The target is OsmC, an osmotically inducible protein from Crenobacter. Its site is a largely helical surface on which arginines surround patches of nonpolar side chains.

Target sequence: MIVATPEPGGWRTRLDNGRDTARADTGPGGEGFSPHELLEAALASCMSMTVRMVAERRGIALADVTVRVWLDRCHPGAPVYDYEVALSGALSAIERRVLLAAAARCPVRRTLDATATFREHDAGPG

Starting design, a 90-residue minibinder: PHPHSRNLTPAARQYNRDVVRFLRNFIRLFGPEARRRLTSRAARRRFRRLRRRLRAFIRRPVEEGEEVDEEELAELEDEMLDLEELLIDF

This is the structural model for those sequences.
């Protein structure tokens, strides 16, 4: 669970999952990730971790992975996540192909591709 | 279409070796983890079927020098990824 609370002044927002904190803010010029950048970060980190886990399990000599994600919202109701996965290391053609396929199948991509339901709960008087 | 696959180019022979090594590594490295971590009977059965298919698939390039069947390889890759996804926890 994430709890979001305002920080003093401006639009900075503290995000807390009970173990760690992150900071959100408005777009360019802010001190934190924008809300839409958090969506990009969720996909990018999931792809990165999935690639690394598959490489480890298969004994693939992956030296590094870099994932770039751009969320394009130009068309309302039809968001596009563009992404780029860069792999380094002594990788064979099949190893490279499988790691790219693994990134494309990461759990967060599946979540973002699904139709979501939003349910509001009453927080009560407080 | 020629039945003399053992006359593959050096690049094609290298690709075959890379594919065989890659699939053997999956069997060797994922098998013990699958036994330990795949808890459903259905998932373990899927792994055993995949392992049999992988072993049969590897024999042709190794023993007969045939080119890798890319369509079958893509199917096997998808099954390997499907099983690995059962072990991803985030």
């Amino acid at each position: 669970m994430i709890v979001a609370t305002p920080e003093p002044g401006g639009w900075r927002t503290r995000l807390d999952n009970g173990r760690d904190t992150a900071r959100a803010d408005t777009g360019p010029g802010g001190e934190g990730f924008s809300p839409h950048e958090l969506l990009e970060a969720a996909l990018a980190s999931c792809m990165s971790m999935t690639v690394r886990m598959v490489a480890e399990r298969r004994g693939i000599a992956l030296a590094d992975v870099t994932v770039r994600v751009w969320l394009d919202r130009c068309h309302p109701g039809a968001p596009v996540y563009d992404y780029e996965v860069a792999l380094s290391g002594a990788l064979s053609a099949i190893e490279r192909r499988v790691l790219l396929a693994a990134a494309a199948r990461c759990p967060v991509r599946r979540t973002l591709d699904a139709t979501a339901t939003f349910r509001e709960h009453d927080a009560g008087p407080g | 279409p020629h039945p003399h696959s053992r006359n593959l180019t050096p690049a094609a022979r290298q690709y075959n070796r890379d594919v065989v090594r890659f699939l053997r590594n999956f069997i060797r490295l994922f098998g013990p983890e699958a036994r330990r971590r795949l808890t459903s009977r259905a998932a373990r059965r899927r792994f055993r079927r995949l392992r049999r298919r992988l072993r049969a698939f590897i024999r042709r390039p190794v023993e007969e020098g045939e080119e890798v069947d890319e369509e079958e390889l893509a199917e096997l890759e998808d099954e390997m990824l499907d099983l690995e996804e059962l072990l991803i926890d985030f």

All structures and outcomes here are computed by a predictive model rather than measured, and real binding may differ.

The binder lays its first and third helices across the target's Ile94, Val98 and arginines 57, 58, 97, 105 and 110, while its tail reaches target Met53 and Pro107. Each step alters the incumbent, the best binder so far.

## Step 1: Position 19

Methionine in place of Val19, in the binder's first helix, is predicted to impair binding. Valine rests against target Ile94, whereas the variant cannot be placed on the target with confidence. The longer side chain may fit poorly, though no reliable contacts show why.

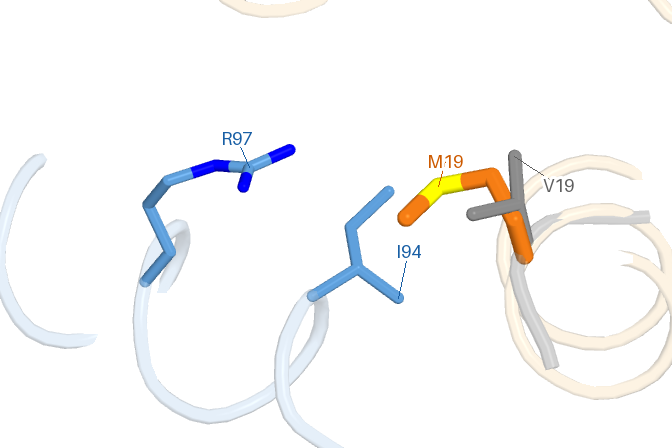
Methionine (orange) in place of Val19 (gray), with target Ile94 and Arg97 (blue) and the variant overlaid on the earlier pose. Throughout, dashed lines are the polar contacts of just the one model drawn; the text follows the consensus of the predictions, so the two can differ.

## Step 2: Positions 22, 29 and 85

The variant with methionine in place of Phe22, isoleucine in place of Leu29 and serine in place of Glu85 gains predicted affinity and becomes the incumbent. In the first helix, flexible Met22 keeps the ring's contacts with target Arg58, Ile94, Glu95 and Val98 and adds Ile60. Binder Ile29 retains target Arg57 but leaves Arg58. In the third helix, Ser85 trades salt bridges to target Arg105 and Arg110 for a hydrogen bond to Arg110. No single swap can be credited.

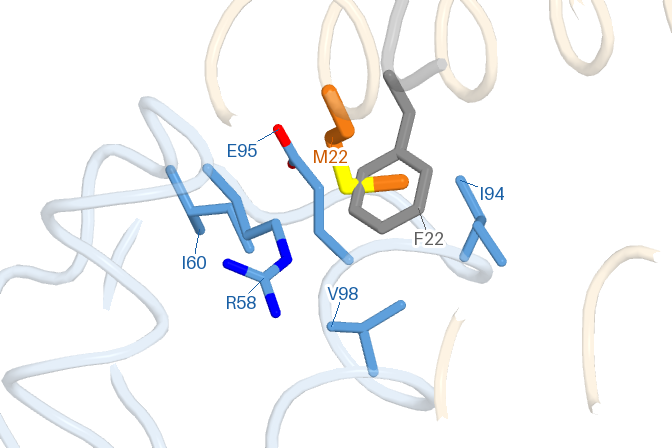
Methionine in place of Phe22, with target Arg58, Ile60, Ile94, Glu95 and Val98.

## Step 3: Position 22

Tyrosine in place of Met22 greatly weakens predicted affinity. Methionine nestles among the target's Ile60, Ile94 and Val98, while the variant finds no dependable pose. A rigid ring with a polar tip may be hard to accommodate there.

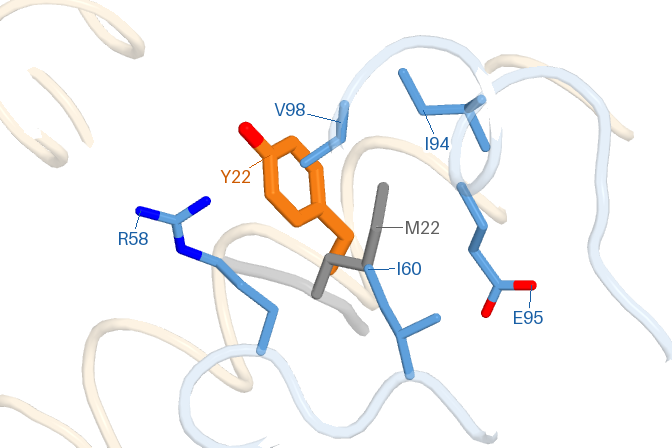
Tyrosine in place of Met22, with target Arg58, Ile60, Ile94, Glu95 and Val98.

## Step 4: Positions 18, 33 and 70

With glutamate in place of Asp18, lysine in place of Glu33 and aspartate in place of Glu70, modelled binding is judged worse than the incumbent's. In the first helix, Glu18 gains a hydrogen bond to target Ser92, but Lys33 turns a salt bridge with target Arg57 into a meeting of positive charges. In the third, the shorter Asp70 loses its bridge to target Arg97. Either loss could outweigh the new bond.

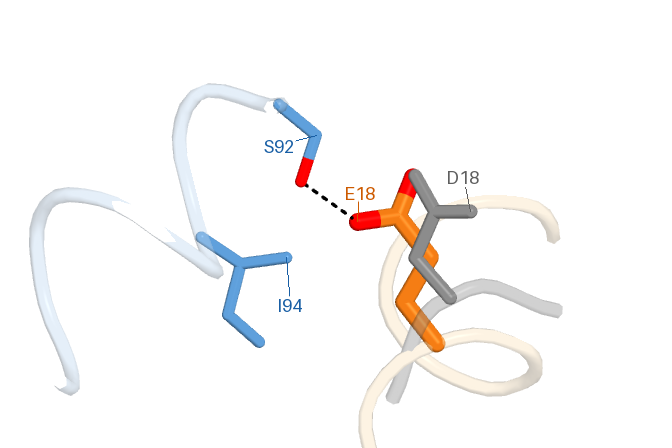
Glutamate in place of Asp18, with target Ser92 and Ile94.

## Step 5: Position 33

For alanine in place of Glu33, the computed change in binding is a decrease. The salt bridge to target Arg57 disappears, and binder Met80 leaves target Arg58. Since alanine introduces no repulsion, the acid itself appears useful.

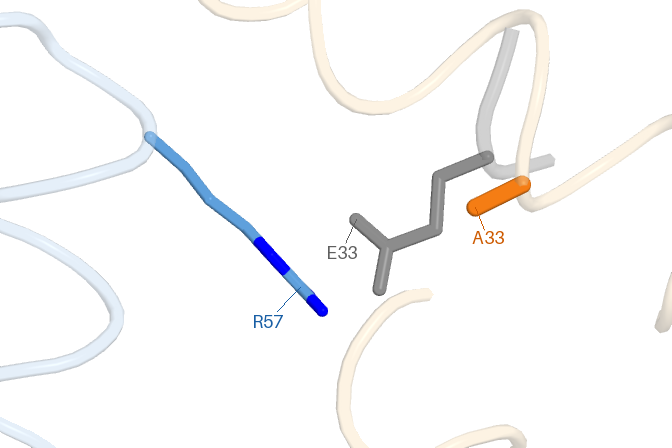
Alanine in place of Glu33, with target Arg57.

## Step 6: Positions 30 and 84

Tryptophan in place of Phe30, with glutamine in place of Glu84, seems to diminish predicted affinity. Either ring in the first helix lies against target Arg57. In the third helix, neutral Gln84 forfeits the salt bridge to target Arg58 and only grazes the surface, making it the likelier cause.

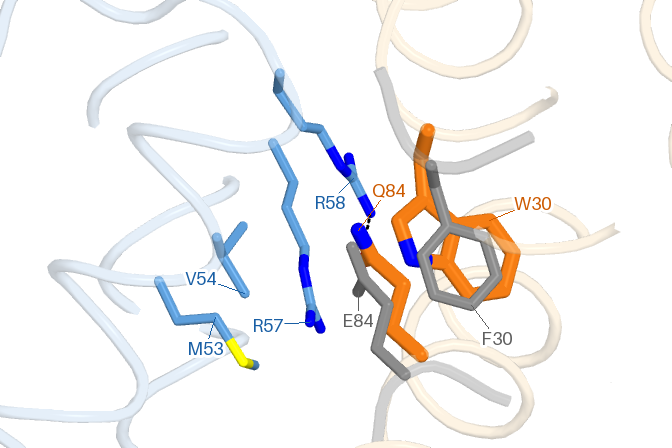
Glutamine in place of Glu84 and tryptophan in place of Phe30, with target Met53, Val54, Arg57 and Arg58.

## Step 7: Position 33 again

Introduced into the incumbent, asparagine in place of Glu33 is expected to impair binding. The short, neutral amide merely brushes target Arg57, suggesting that polarity cannot replace glutamate's charge and reach.

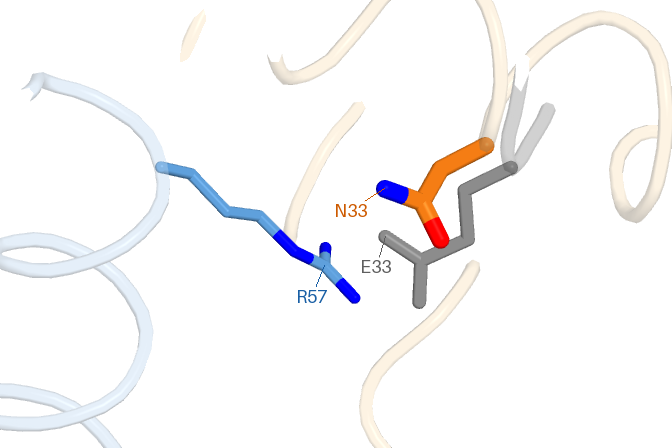
Asparagine in place of Glu33, with target Arg57.

## Step 8: Position 85

The variant with glutamate in place of Ser85 gains modelled affinity and is carried forward. Restoring the original residue turns the hydrogen bond to target Arg110 into a salt bridge. The gain in step 2 therefore probably came from one or both of the other swaps.

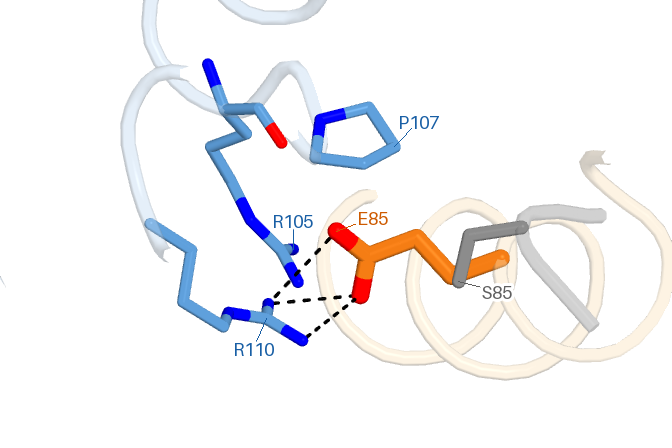
Glutamate in place of Ser85, with target Arg105, Pro107 and Arg110.

## Step 9: Positions 15 and 81

Tryptophan in place of Tyr15, with tyrosine in place of Leu81, improves predicted affinity, and both are kept. In the first helix, the broader Trp15 spreads from target Ile94 onto Ala93 and Arg97. In the third, Tyr81 reaches target Thr50 and Val54 and hydrogen-bonds to the backbone of Arg105. Both rings cover more surface, but their contributions cannot be separated.

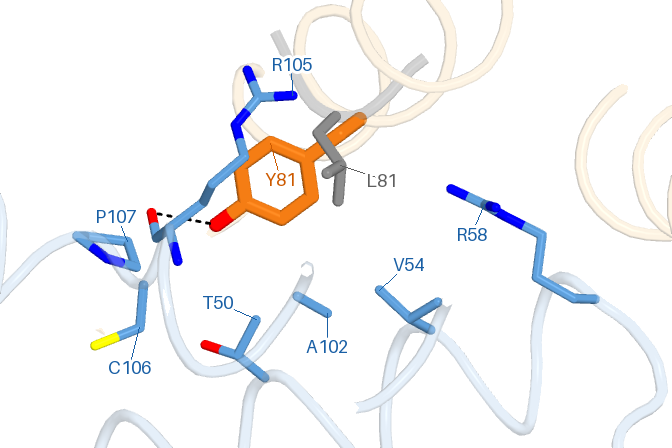
Tyrosine in place of Leu81, with target residues including Thr50, Val54, Ala102 and Arg105.

## Step 10: Positions 22, 73 and 81

With serine in place of Met22, methionine in place of Leu73 and arginine in place of Tyr81, computed binding is judged far worse than the incumbent's. Small, polar Ser22 gives up the packing against target Arg58, Ile94 and Val98. Binder Arg81 loses tyrosine's backbone hydrogen bond and brings positive charge beside target Arg105. Both changes plausibly hurt, while position 73, in the third helix, remains peripheral.

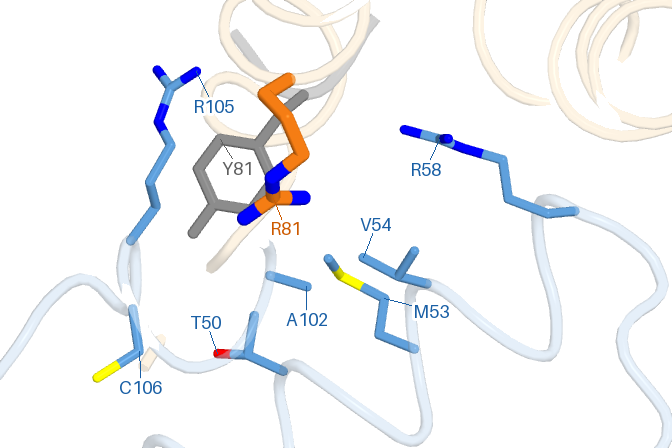
Arginine in place of Tyr81, with target residues including Thr50, Val54, Ala102 and Arg105.

## Step 11: Positions 54, 74 and 78

For isoleucine in place of Leu54 and glutamate in place of both Ala74 and Asp78, the predicted change in binding is an increase, giving a new incumbent. Ile54, in the second helix, makes no lasting target contact. In the third, Glu74 skims target Arg97, and Glu78 only skims target Arg105, where aspartate formed a salt bridge. Elsewhere, binder Glu77 meets target Val98, and the backbone of binder Leu87 hydrogen-bonds to target Arg57. Added negative charge may suit this basic site, but the contacts do not clearly explain the gain.

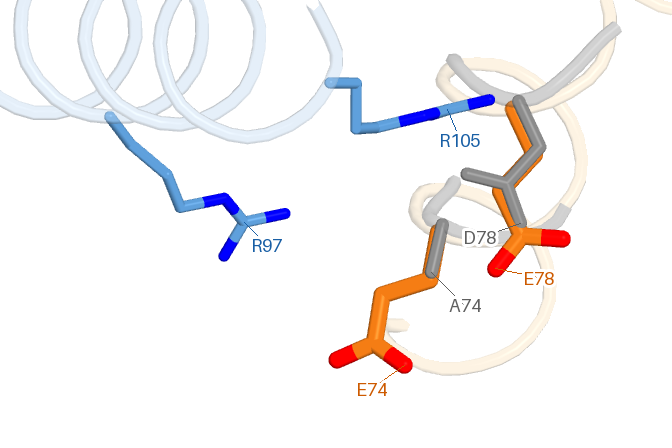
Glutamates in place of Ala74 and Asp78, with target Arg97 and Arg105.

## Step 12: Position 30

Methionine in place of Phe30 seems to diminish modelled affinity sharply. Packing against target Arg57 dwindles, and binder Met22 and Phe26 both leave target Arg58. A flat ring may support the arginine, and steady the helix's placement, better than a flexible chain.

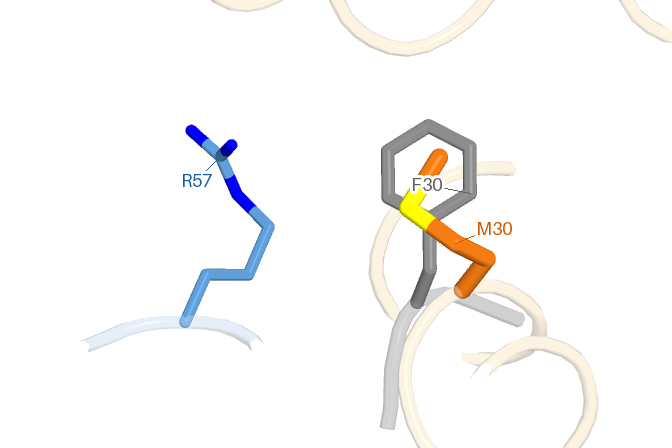
Methionine in place of Phe30, with target Arg57 and the earlier binder overlaid on the new pose.

## Step 13: Positions 22, 30 and 77

Introduced together, tyrosine in place of Met22, methionine in place of Phe30 and leucine in place of Glu77 are predicted to impair binding severely. Position 22 loses target Arg58, and position 30 shifts from target Arg57 to Arg58. Leu77, in the third helix, exchanges a salt bridge to target Arg97 for packing, although binder Glu74 takes over the bridge. The first two swaps have each fared badly alone, so leucine's share is unclear.

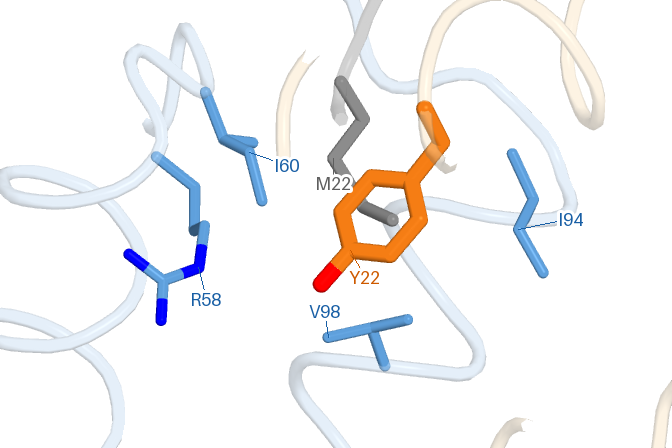
Tyrosine in place of Met22, with target Arg58, Ile60, Ile94 and Val98.

## Step 14: Positions 22 and 39

The variant with tyrosine in place of Met22 and lysine in place of Thr39 loses much predicted affinity. Tyr22 hydrogen-bonds to target Arg58, but binder Glu77 switches from target Arg97 to Arg58 and leaves Val98. Loop position 39 has no stable target contact either way, so the ring may be unsettling its neighbours.

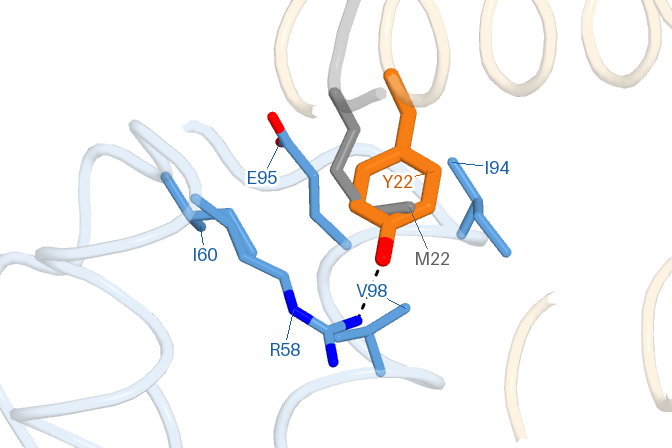
Tyrosine in place of Met22, with target Arg58, Ile60, Ile94, Glu95 and Val98.

## Step 15: Positions 22, 77 and 84

Tyrosine in place of Met22, leucine in place of Glu77 and aspartate in place of Glu84 together weaken expected affinity. Tyr22 again bonds to target Arg58, and binder Glu74 inherits the bridge to target Arg97 from position 77. The shorter Asp84 still pairs with target Arg58 but loses Arg57, as does binder Phe30, which may contribute to the decline.

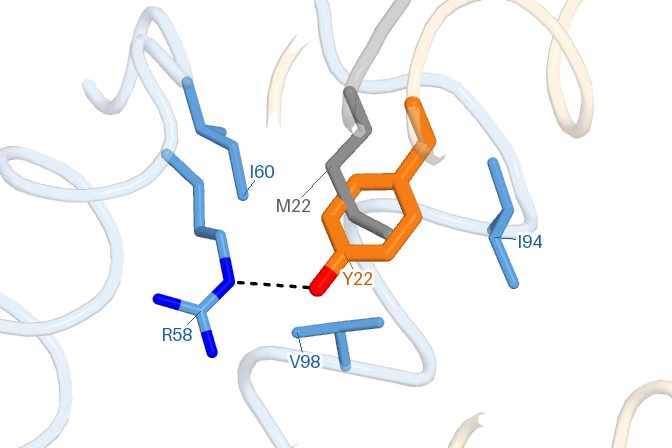
Tyrosine in place of Met22, with target Arg58, Ile60, Ile94 and Val98.

## Step 16: Positions 22, 80 and 84

With tyrosine in place of Met22, glutamine in place of Met80 and aspartate in place of Glu84, predicted binding is judged worse than the incumbent's. Asp84 bridges target Arg57 and Arg58, and binder Tyr22 bonds to the latter. However, Gln80 in the third helix scarcely meets that arginine, and binder Tyr81 leaves target Thr50 and Val54. The added polar bonds apparently do not repay the lost packing.

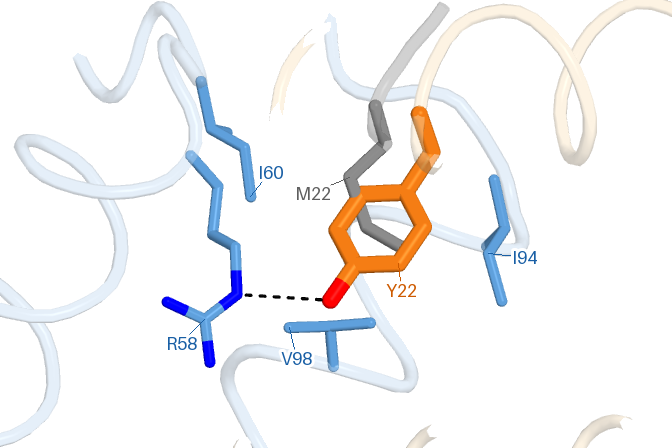
Tyrosine in place of Met22, with target Arg58, Ile60, Ile94 and Val98.

## Step 17: Positions 29, 88 and 90

For arginine in place of Ile29, glycine in place of Ile88 and histidine in place of Phe90, the computed change in binding is a large decrease. Arg29 hydrogen-bonds to the backbone of target Glu56, and binder His90 to target Thr50, but binder Gly88 abandons target Met53 and Pro107. A looser, less hydrophobic tail could be responsible, as could positive charge near target Arg57.

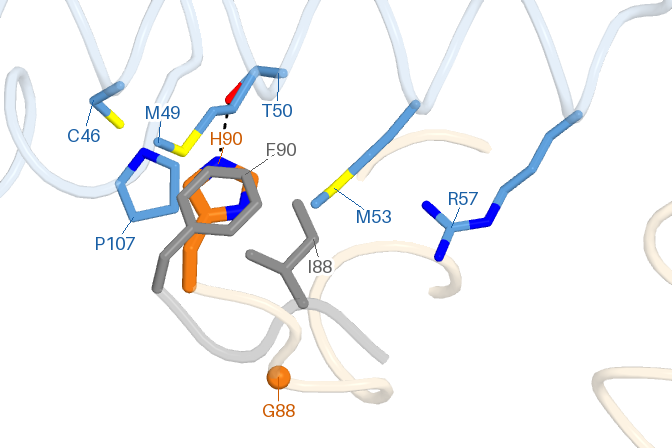
Histidine in place of Phe90 and glycine in place of Ile88, with target residues including Cys46, Met49, Thr50, Met53 and Pro107.

## Step 18: Positions 70, 81 and 87

Aspartate in place of Glu70, phenylalanine in place of Tyr81 and arginine in place of Leu87 seem to diminish predicted affinity greatly. Asp70 keeps its bridge to target Arg97 this time. Phe81 retains most of its packing but, lacking a hydroxyl, loses the bond to target Arg105's backbone. Arg87, in the third helix, loses a backbone bond to target Arg57 and adds positive charge near a basic surface. Either of these two swaps could be costly.

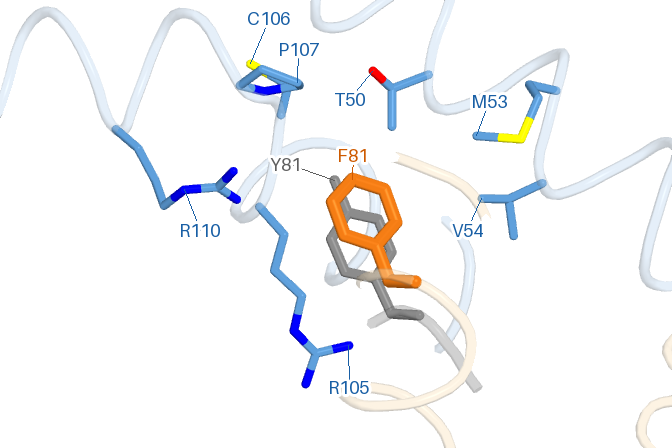
Phenylalanine in place of Tyr81, with target residues including Thr50, Val54 and Arg105.

## What the predictions favor

The best design is the incumbent from step 11, predicted to bind far better than the start. Its retained swaps give Trp15, Met22, Ile29, Ile54, Glu74, Glu78 and Tyr81.

Final sequence: PHPHSRNLTPAARQWNRDVVRMLRNFIRIFGPEARRRLTSRAARRRFRRLRRRIRAFIRRPVEEGEEVDEEELEELEEEMYDLEELLIDF

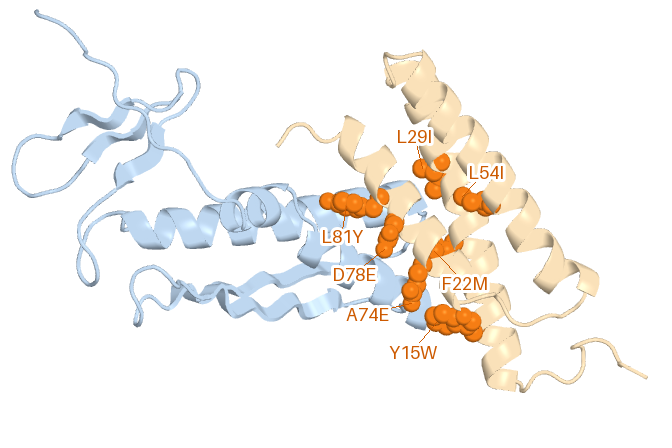
The final complex, with the target pale blue, the binder pale orange and side chains that differ from the start as orange spheres.

The predictions favor fitted nonpolar packing bordered by acids. On the binder, this means methionine at 22 against target Ile94 and Val98, and phenylalanine at 30 against target Arg57. Combined swaps also support tryptophan at 15, tyrosine at 81 and hydrophobic side chains at 80, 88 and 90. Glutamates at binder positions 33 and 85, facing target Arg57 and Arg110, have direct support. The case is less direct for those at 70 and 77, facing target Arg97, and at 84, facing target Arg58.

The predictions disfavor tyrosine at 22, methionine at 30 and neutral replacements for the paired acids. Serine at 22, glycine at 88 and new positive charges beside the target's arginines are probably also best avoided. An extra hydrogen bond is no assurance of better predicted binding when packing or a salt bridge is lost alongside it.